# Substitutions in a minibinder against a thioredoxin family protein

The target is a thioredoxin family protein from Cyanophyceae.

Target sequence: MRLILYSKPGCHLCEGLQEKLEKIQNLAFELEIRDITTRDDWFLAYQYEVPVLYLSNHAGTKDPKEDLIEKPLPRPSPRASVQQLEQMLRKYLSNEKK

Starting binder: NSDEEMRRAIDYLERAAEGASDEELIEILAALFLYAQWVISPEEREEVKRMLRKGEREGRVNQAEFKGKMKRLIMRIREELAQ

This is the structural model for those sequences.
Amino acid sequence: MRLILYSKPGCHLCEGLQEKLEKIQNLAFELEIRDITTRDDWFLAYQYEVPVLYLSNHAGTKDPKEDLIEKPLPRPSPRASVQQLEQMLRKYLSNEKK
Amino acid sequence: NSDEEMRRAIDYLERAAEGASDEELIEILAALFLYAQWVISPEEREEVKRMLRKGEREGRVNQAEFKGKMKRLIMRIREELAQ
């Protein structure tokens, strides 16, 4: 499973969320950071929304013939702890297995 | 920690707005807006987005209107953090 974080340079909320995600040790996921300033379509979609999280069933180098499903995750509170964030992600990872 | 970081960011943005150019106010309101989204209504979110899009399109803003919105967002965030 892969988490996609839409972010931009200078976004302190984005940096804080990334740091918390990197501290999660009890869940298996890859973290992909998408800098919205590198693509116009991302910038138009997310410039007022960052940070934005998606859960993807695509683990990087998976077979390109498989359907890519990207599921939006709820925007976490900036007050959420690492443990609260892990708990939220655990619920979504369990649902994805079915 | 997260609350303290958020308070510091809000304090910084409030100070940065003093004497800010129109372009700087657009950036400051956009940053405040990201912090405020968990405490404001969908209707107010759309209002702020319209203000930001208009400012970006025109390259200028009504300074008093922008500063008034920023003060309201800052107040809402500070009230929530006090809980």

None of these binders has been made or assayed, so every structure and outcome is a prediction.

## 1. E80W

Binder E80, in helix 4, makes a backbone hydrogen bond to target R79. What does tryptophan do here?

Prediction: The substitution is strongly beneficial, and this variant becomes the template for further changes. W80 keeps the bond and lies against target P78 and R79, probably because its broad ring suits proline and arginine's long side chain. Binder W38 shifts from target R79 to L13 and R75, replacing binder L34 as a hydrogen-bond partner of the latter.

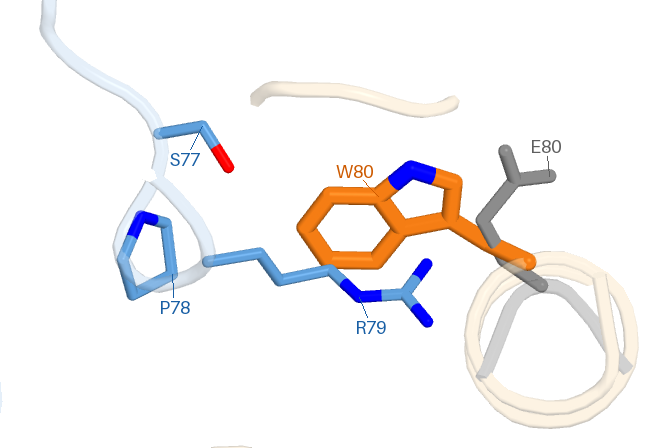
E80W beside target S77, P78 and R79, with the old side chain gray, the new one orange and target residues blue. Each close-up shows one of several predicted models, with close polar atoms joined by dashes; some don't hold up in repeat predictions, and the text doesn't count them.

## 2. M6Y/A30Y/R45Y/K49Y

Binder M6 touches target P78 and R79, while A30 and K49 touch target Y48. K49 also pairs with target E49, and R45 sits near the like-charged target R75. How do four tyrosines fare?

Prediction: They are strongly deleterious, leaving no reliable binding pose. Crowding and loss of the salt bridge are plausible causes.

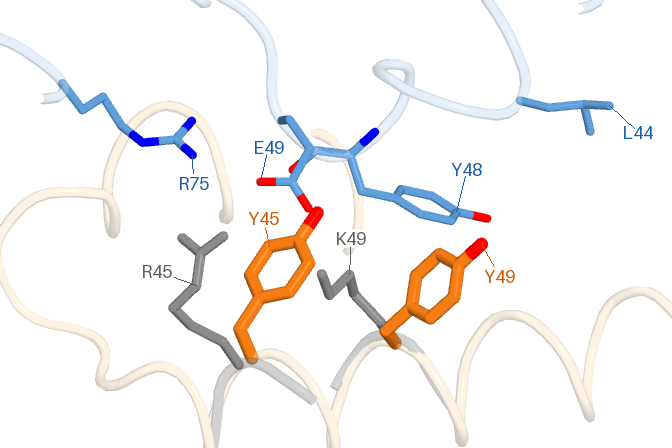
R45Y/K49Y laid onto the template's pose, with target L44, Y48, E49 and R75.

## 3. F33M/Y35I/Q37V/E56D

Binder F33, Y35 and Q37 rest against target Y48, L13 and R75 respectively, and E56 hydrogen-bonds to target Y48. What follows from smaller side chains?

Prediction: The effect is highly deleterious, and the binder cannot be placed with confidence. The beta-branched isoleucine and valine may strain helix 2.

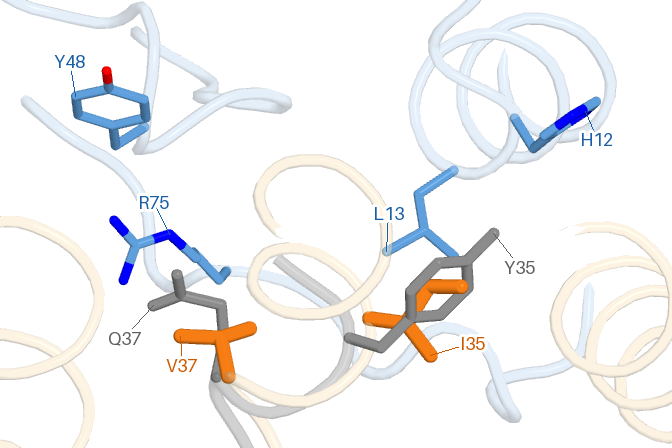
Y35I/Q37V with target H12, L13, Y48 and R75.

## 4. S21N

Binder S21 lies in a loop without lasting target contact. Does asparagine matter?

Prediction: It is neutral and is not kept. N21 also stays off the target, which likely explains the result.

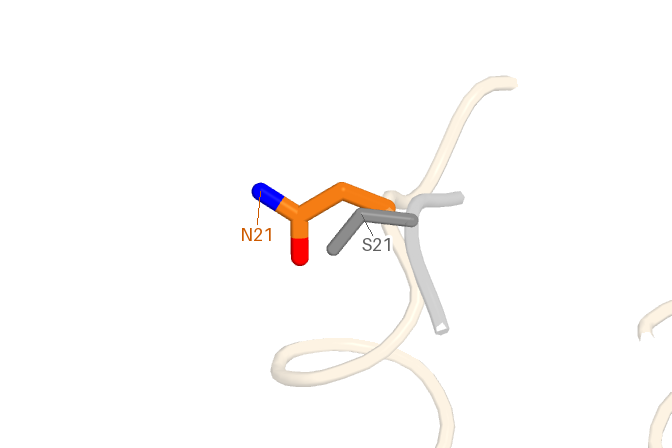
S21N, with no target residue near enough to draw.

## 5. R45E/L81G

Binder R45, in helix 3, is close to target R75, and L81, in helix 4, leans on target R79. What do a charge reversal and a glycine bring?

Prediction: Together they are strongly deleterious, with no dependable pose. Glycine may remove packing and loosen the helix, but its effect cannot be separated from glutamate's.

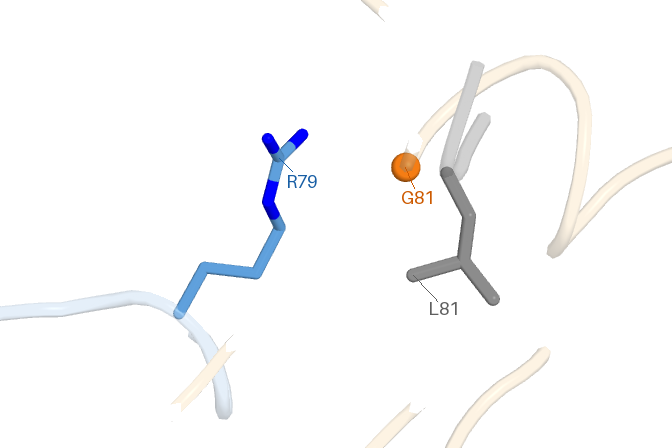
L81G beside target R79.

## 6. Q63R

Binder Q63, in helix 4, has no consistent target partner. What does a positive charge change?

Prediction: The outcome is neutral and the template stays, presumably because arginine finds no partner either.

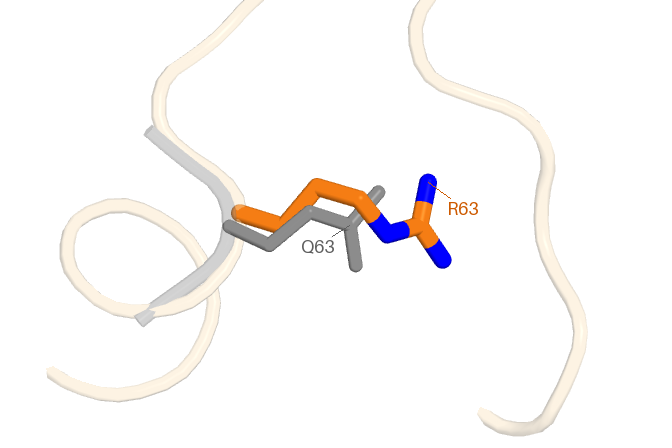
Q63R, with no target residue within drawing range.

## 7. K49Y/L81W

Binder K49 touches target Y48 and forms a salt bridge with target E49, while L81 meets target R79. How do aromatics compare?

Prediction: This pair is markedly deleterious. Both rings keep their packing partners, but the salt bridge disappears and binder M6 leaves target R79. The missing charge pair is a likely cause, though tryptophan's bulk may contribute.

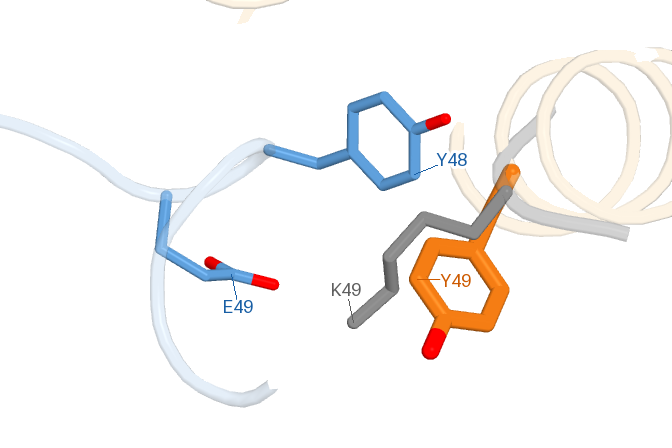
K49Y with target Y48 and E49.

## 8. S2A/F33L

Binder S2, in helix 1, hydrogen-bonds to the backbone of target P78, and F33 contacts target Y48. What happens when both are trimmed?

Prediction: The variant is beneficial and becomes the template. A2 and L33 only graze those partners, while binder Q37 gains a hydrogen bond to the backbone of target V50. Less bulk may let helix 2 settle against this target loop, although neither substitution is tried alone.

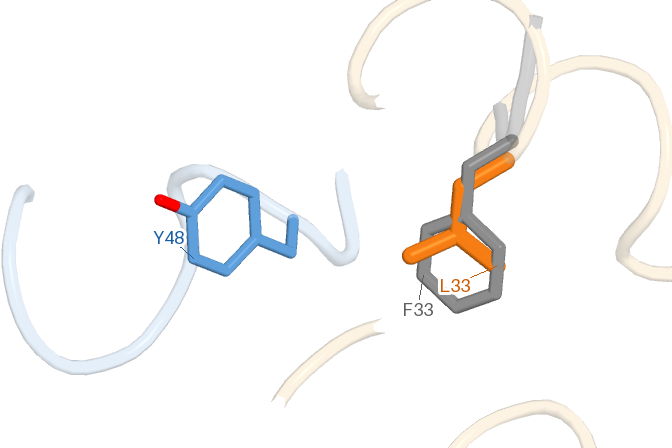
F33L beside target Y48.

## 9. M6Q/Y35L/W38M/Q83Y

Binder W38 covers target L13 and R75 through P78, bonding to the R75 backbone. M6 touches target P78 and R79, Y35 meets target L13, and Q83 brushes target R79. What does replacing all four do?

Prediction: It is strongly deleterious, even though binder Q37 gains a bond to the backbone of target E49. Q6 touches target L13 and P78, while L35 and Y83 keep the earlier contacts. M38 retains only target S77 and P78, suggesting that losing the ring is part of the cost.

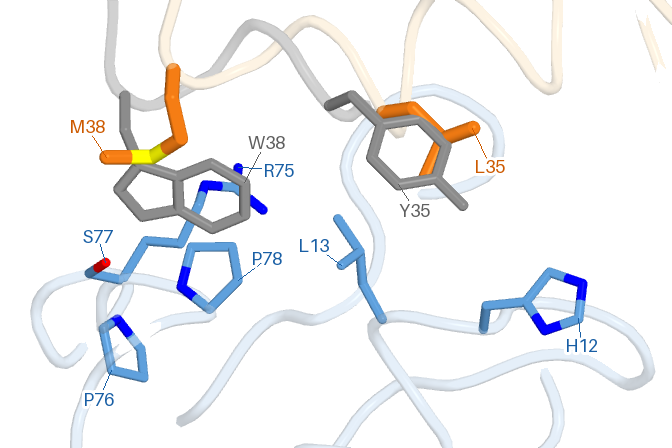
W38M/Y35L with target H12, L13 and R75 through P78.

## 10. E23R/I26L/W38Y/M75R

Binder E23, I26 and M75 lack stable target contacts, whereas W38 spans target L13 and R75 through P78. How does this combination fare?

Prediction: It is beneficial, and all four substitutions enter the template. Y38 contacts target R75, S77 and P78 without tryptophan's hydrogen bond. Binder M6 reaches target L13, Q37 bonds to the backbone of target E49, and E56 loses its bond to target Y48. A smaller ring may let neighbors fit better, but the other substitutions could also contribute.

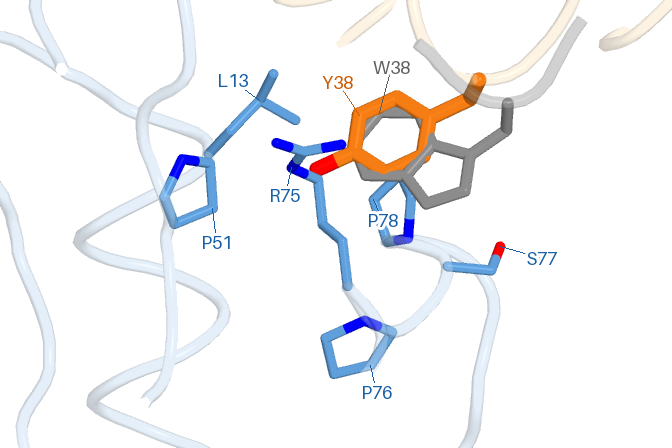
W38Y with target L13, P51 and R75 through P78.

## 11. L33F/L52M

Binder L33 skims target Y48, and L52 presses on it from helix 3. What comes of restoring phenylalanine and adding methionine?

Prediction: The result is highly deleterious. Both contact target Y48, but binder A30 loses that ring, L34 loses target E49, and Q37 loses its bond to the E49 backbone. The new side chains may push helix 2 away from the loop.

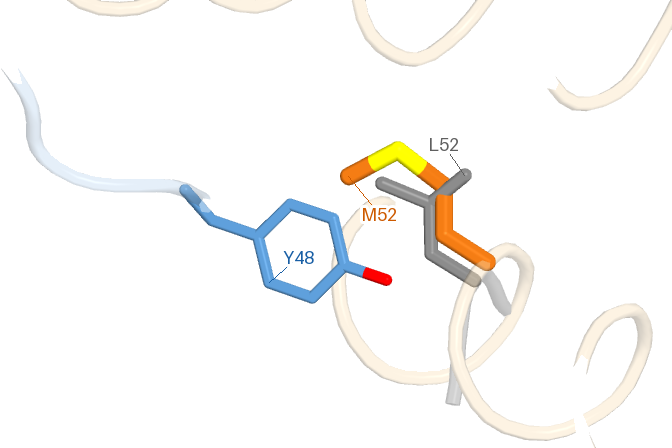
L52M beside target Y48.

## 12. A2H/Y38M/E56V/W80S

Binder Y38 and W80 lie along the target's R75–R79 loop, while A2 and E56 lightly touch target P78 and Y48 respectively. What is the effect of exchanging them?

Prediction: It is severely deleterious, and the pose becomes uncertain. Removing both rings probably strips away much of the packing around target P78.

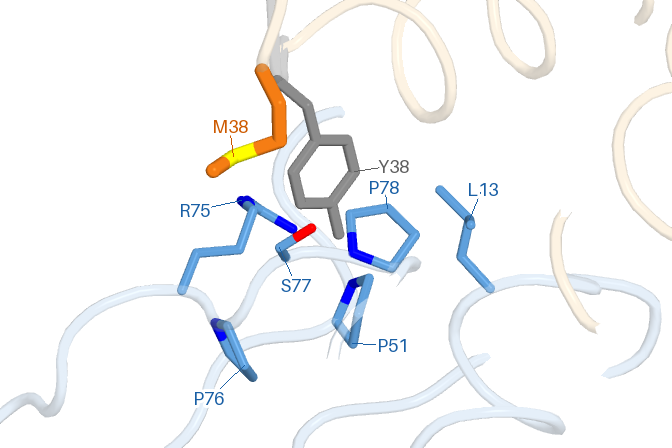
Y38M with target L13, P51 and R75 through P78.

## 13. D3L/Y35R/R53L/E56I

Binder D3 forms a salt bridge with target R79, Y35 touches target L13, and R53 and E56 graze target Y48. What does redistributing charge do?

Prediction: The variant is strongly deleterious, and no trustworthy pose emerges. Leucine cannot keep the salt bridge, and arginine may suit the nonpolar target L13 poorly.

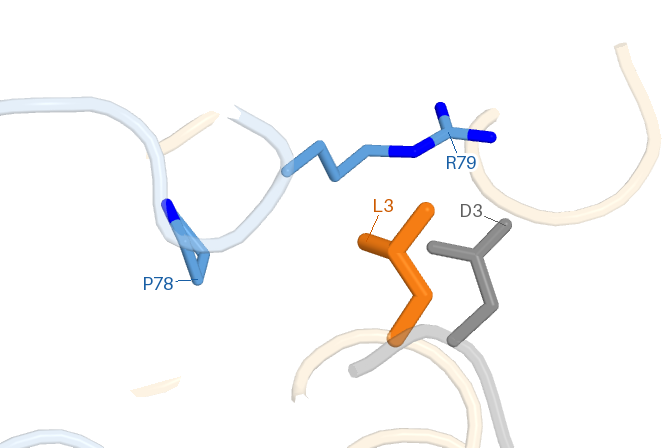
D3L laid onto the template's pose, with target P78 and R79.

## 14. R53K

Binder R53, in helix 3, makes only glancing contact with target Y48. Does lysine behave differently?

Prediction: The exchange is neutral and is not carried forward. K53 sits more fully against target Y48, but this contact apparently adds little.

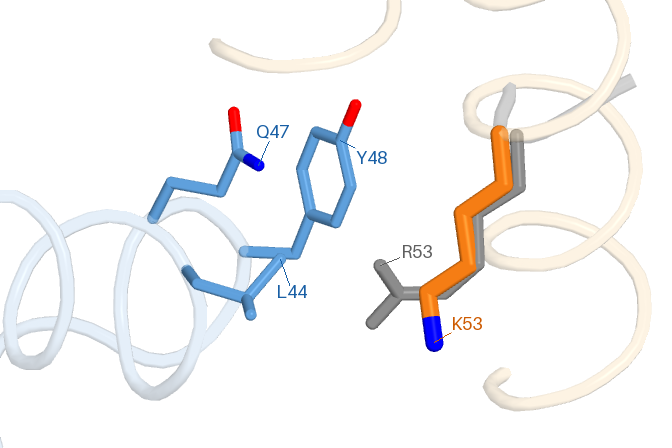
R53K with target L44, Q47 and Y48.

## 15. A2L/M6F/L34S/Y38S

Binder L34 nestles against target Y48, E49 and V50, and Y38 against target R75, S77 and P78. A2 brushes target P78, and M6 touches target L13, P78 and R79. What if bulk moves from helix 2 to helix 1?

Prediction: The shift is strongly deleterious. L2 grazes target R79 and A80, F6 loses target L13, S38 has no lasting contact, and Q37 loses both bonds to the target backbone. Binder S34 and R45 gain bonds to the backbones of target V50 and Y48 respectively, and L81 meets target R79. These gains seemingly cannot replace helix 2's packing.

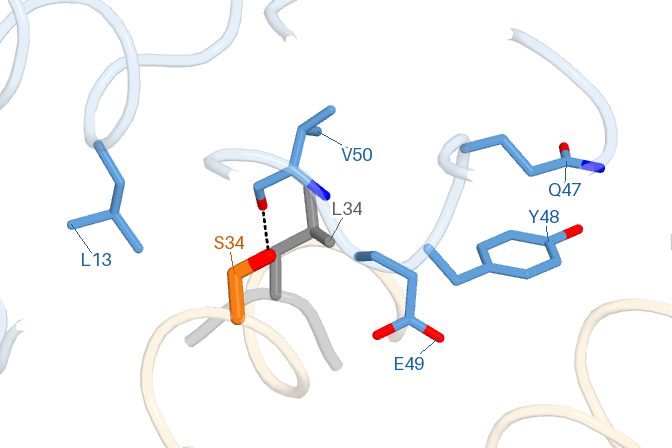
L34S with target L13 and Q47 through V50.

## 16. L34Y

Binder L34 fits against target Y48, E49 and V50. How does tyrosine compare?

Prediction: This single substitution is strongly deleterious, leaving the pose unresolved. The site probably needs a nonpolar side chain of about leucine's size, which would also fit the earlier serine result.

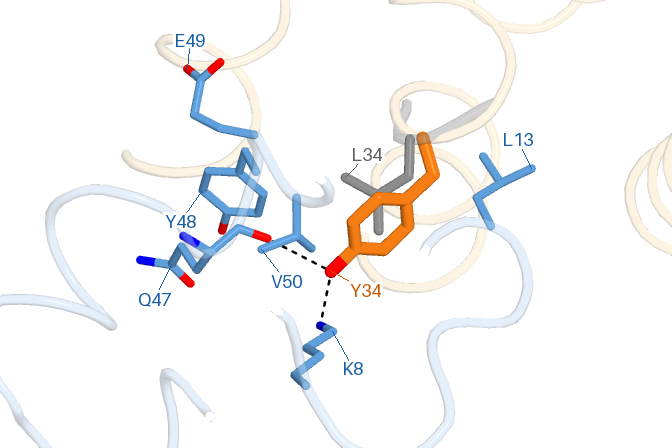
L34Y with target K8, L13 and Q47 through V50.

## What does this target want from a binder?

The best design is variant 10, predicted to be far better than the start. It carries S2A/E23R/I26L/F33L/W38Y/M75R/E80W.

Final binder: NADEEMRRAIDYLERAAEGASDRELLEILAALLLYAQYVISPEEREEVKRMLRKGEREGRVNQAEFKGKMKRLIRRIREWLAQ

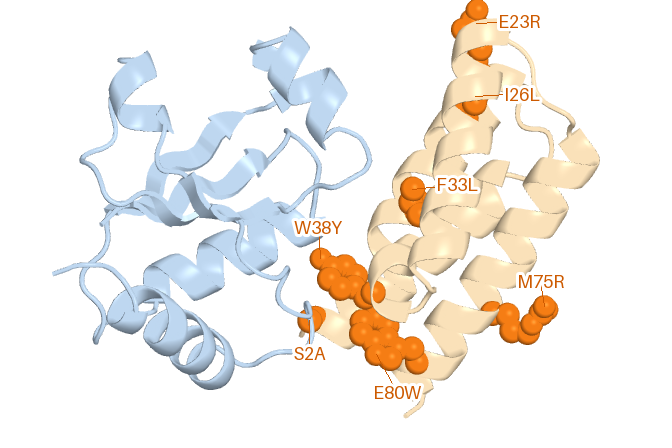
The final complex, with the target pale blue, the binder pale orange and substituted side chains as orange spheres.

Along the target's R75–R79 loop, the predictions favor aromatics: tryptophan at binder position 80, the only gain traced to a single substitution, and a ring such as tyrosine at 38. Binder D3 supplies a negative charge for target R79, while M6 and Y35 offer nonpolar surface to target L13.

At the target's Y48–V50 loop, they favor leucine at binder position 34, compact nonpolar residues at 30, 33 and 52, and glutamine at 37 to bond with the backbone. Positive side chains at 45 and 49 pair with target E49.

They disfavor tyrosine at 34 and, judging from combined substitutions, crowding target Y48, removing the rings at 38 and 80, or giving up the salt bridges.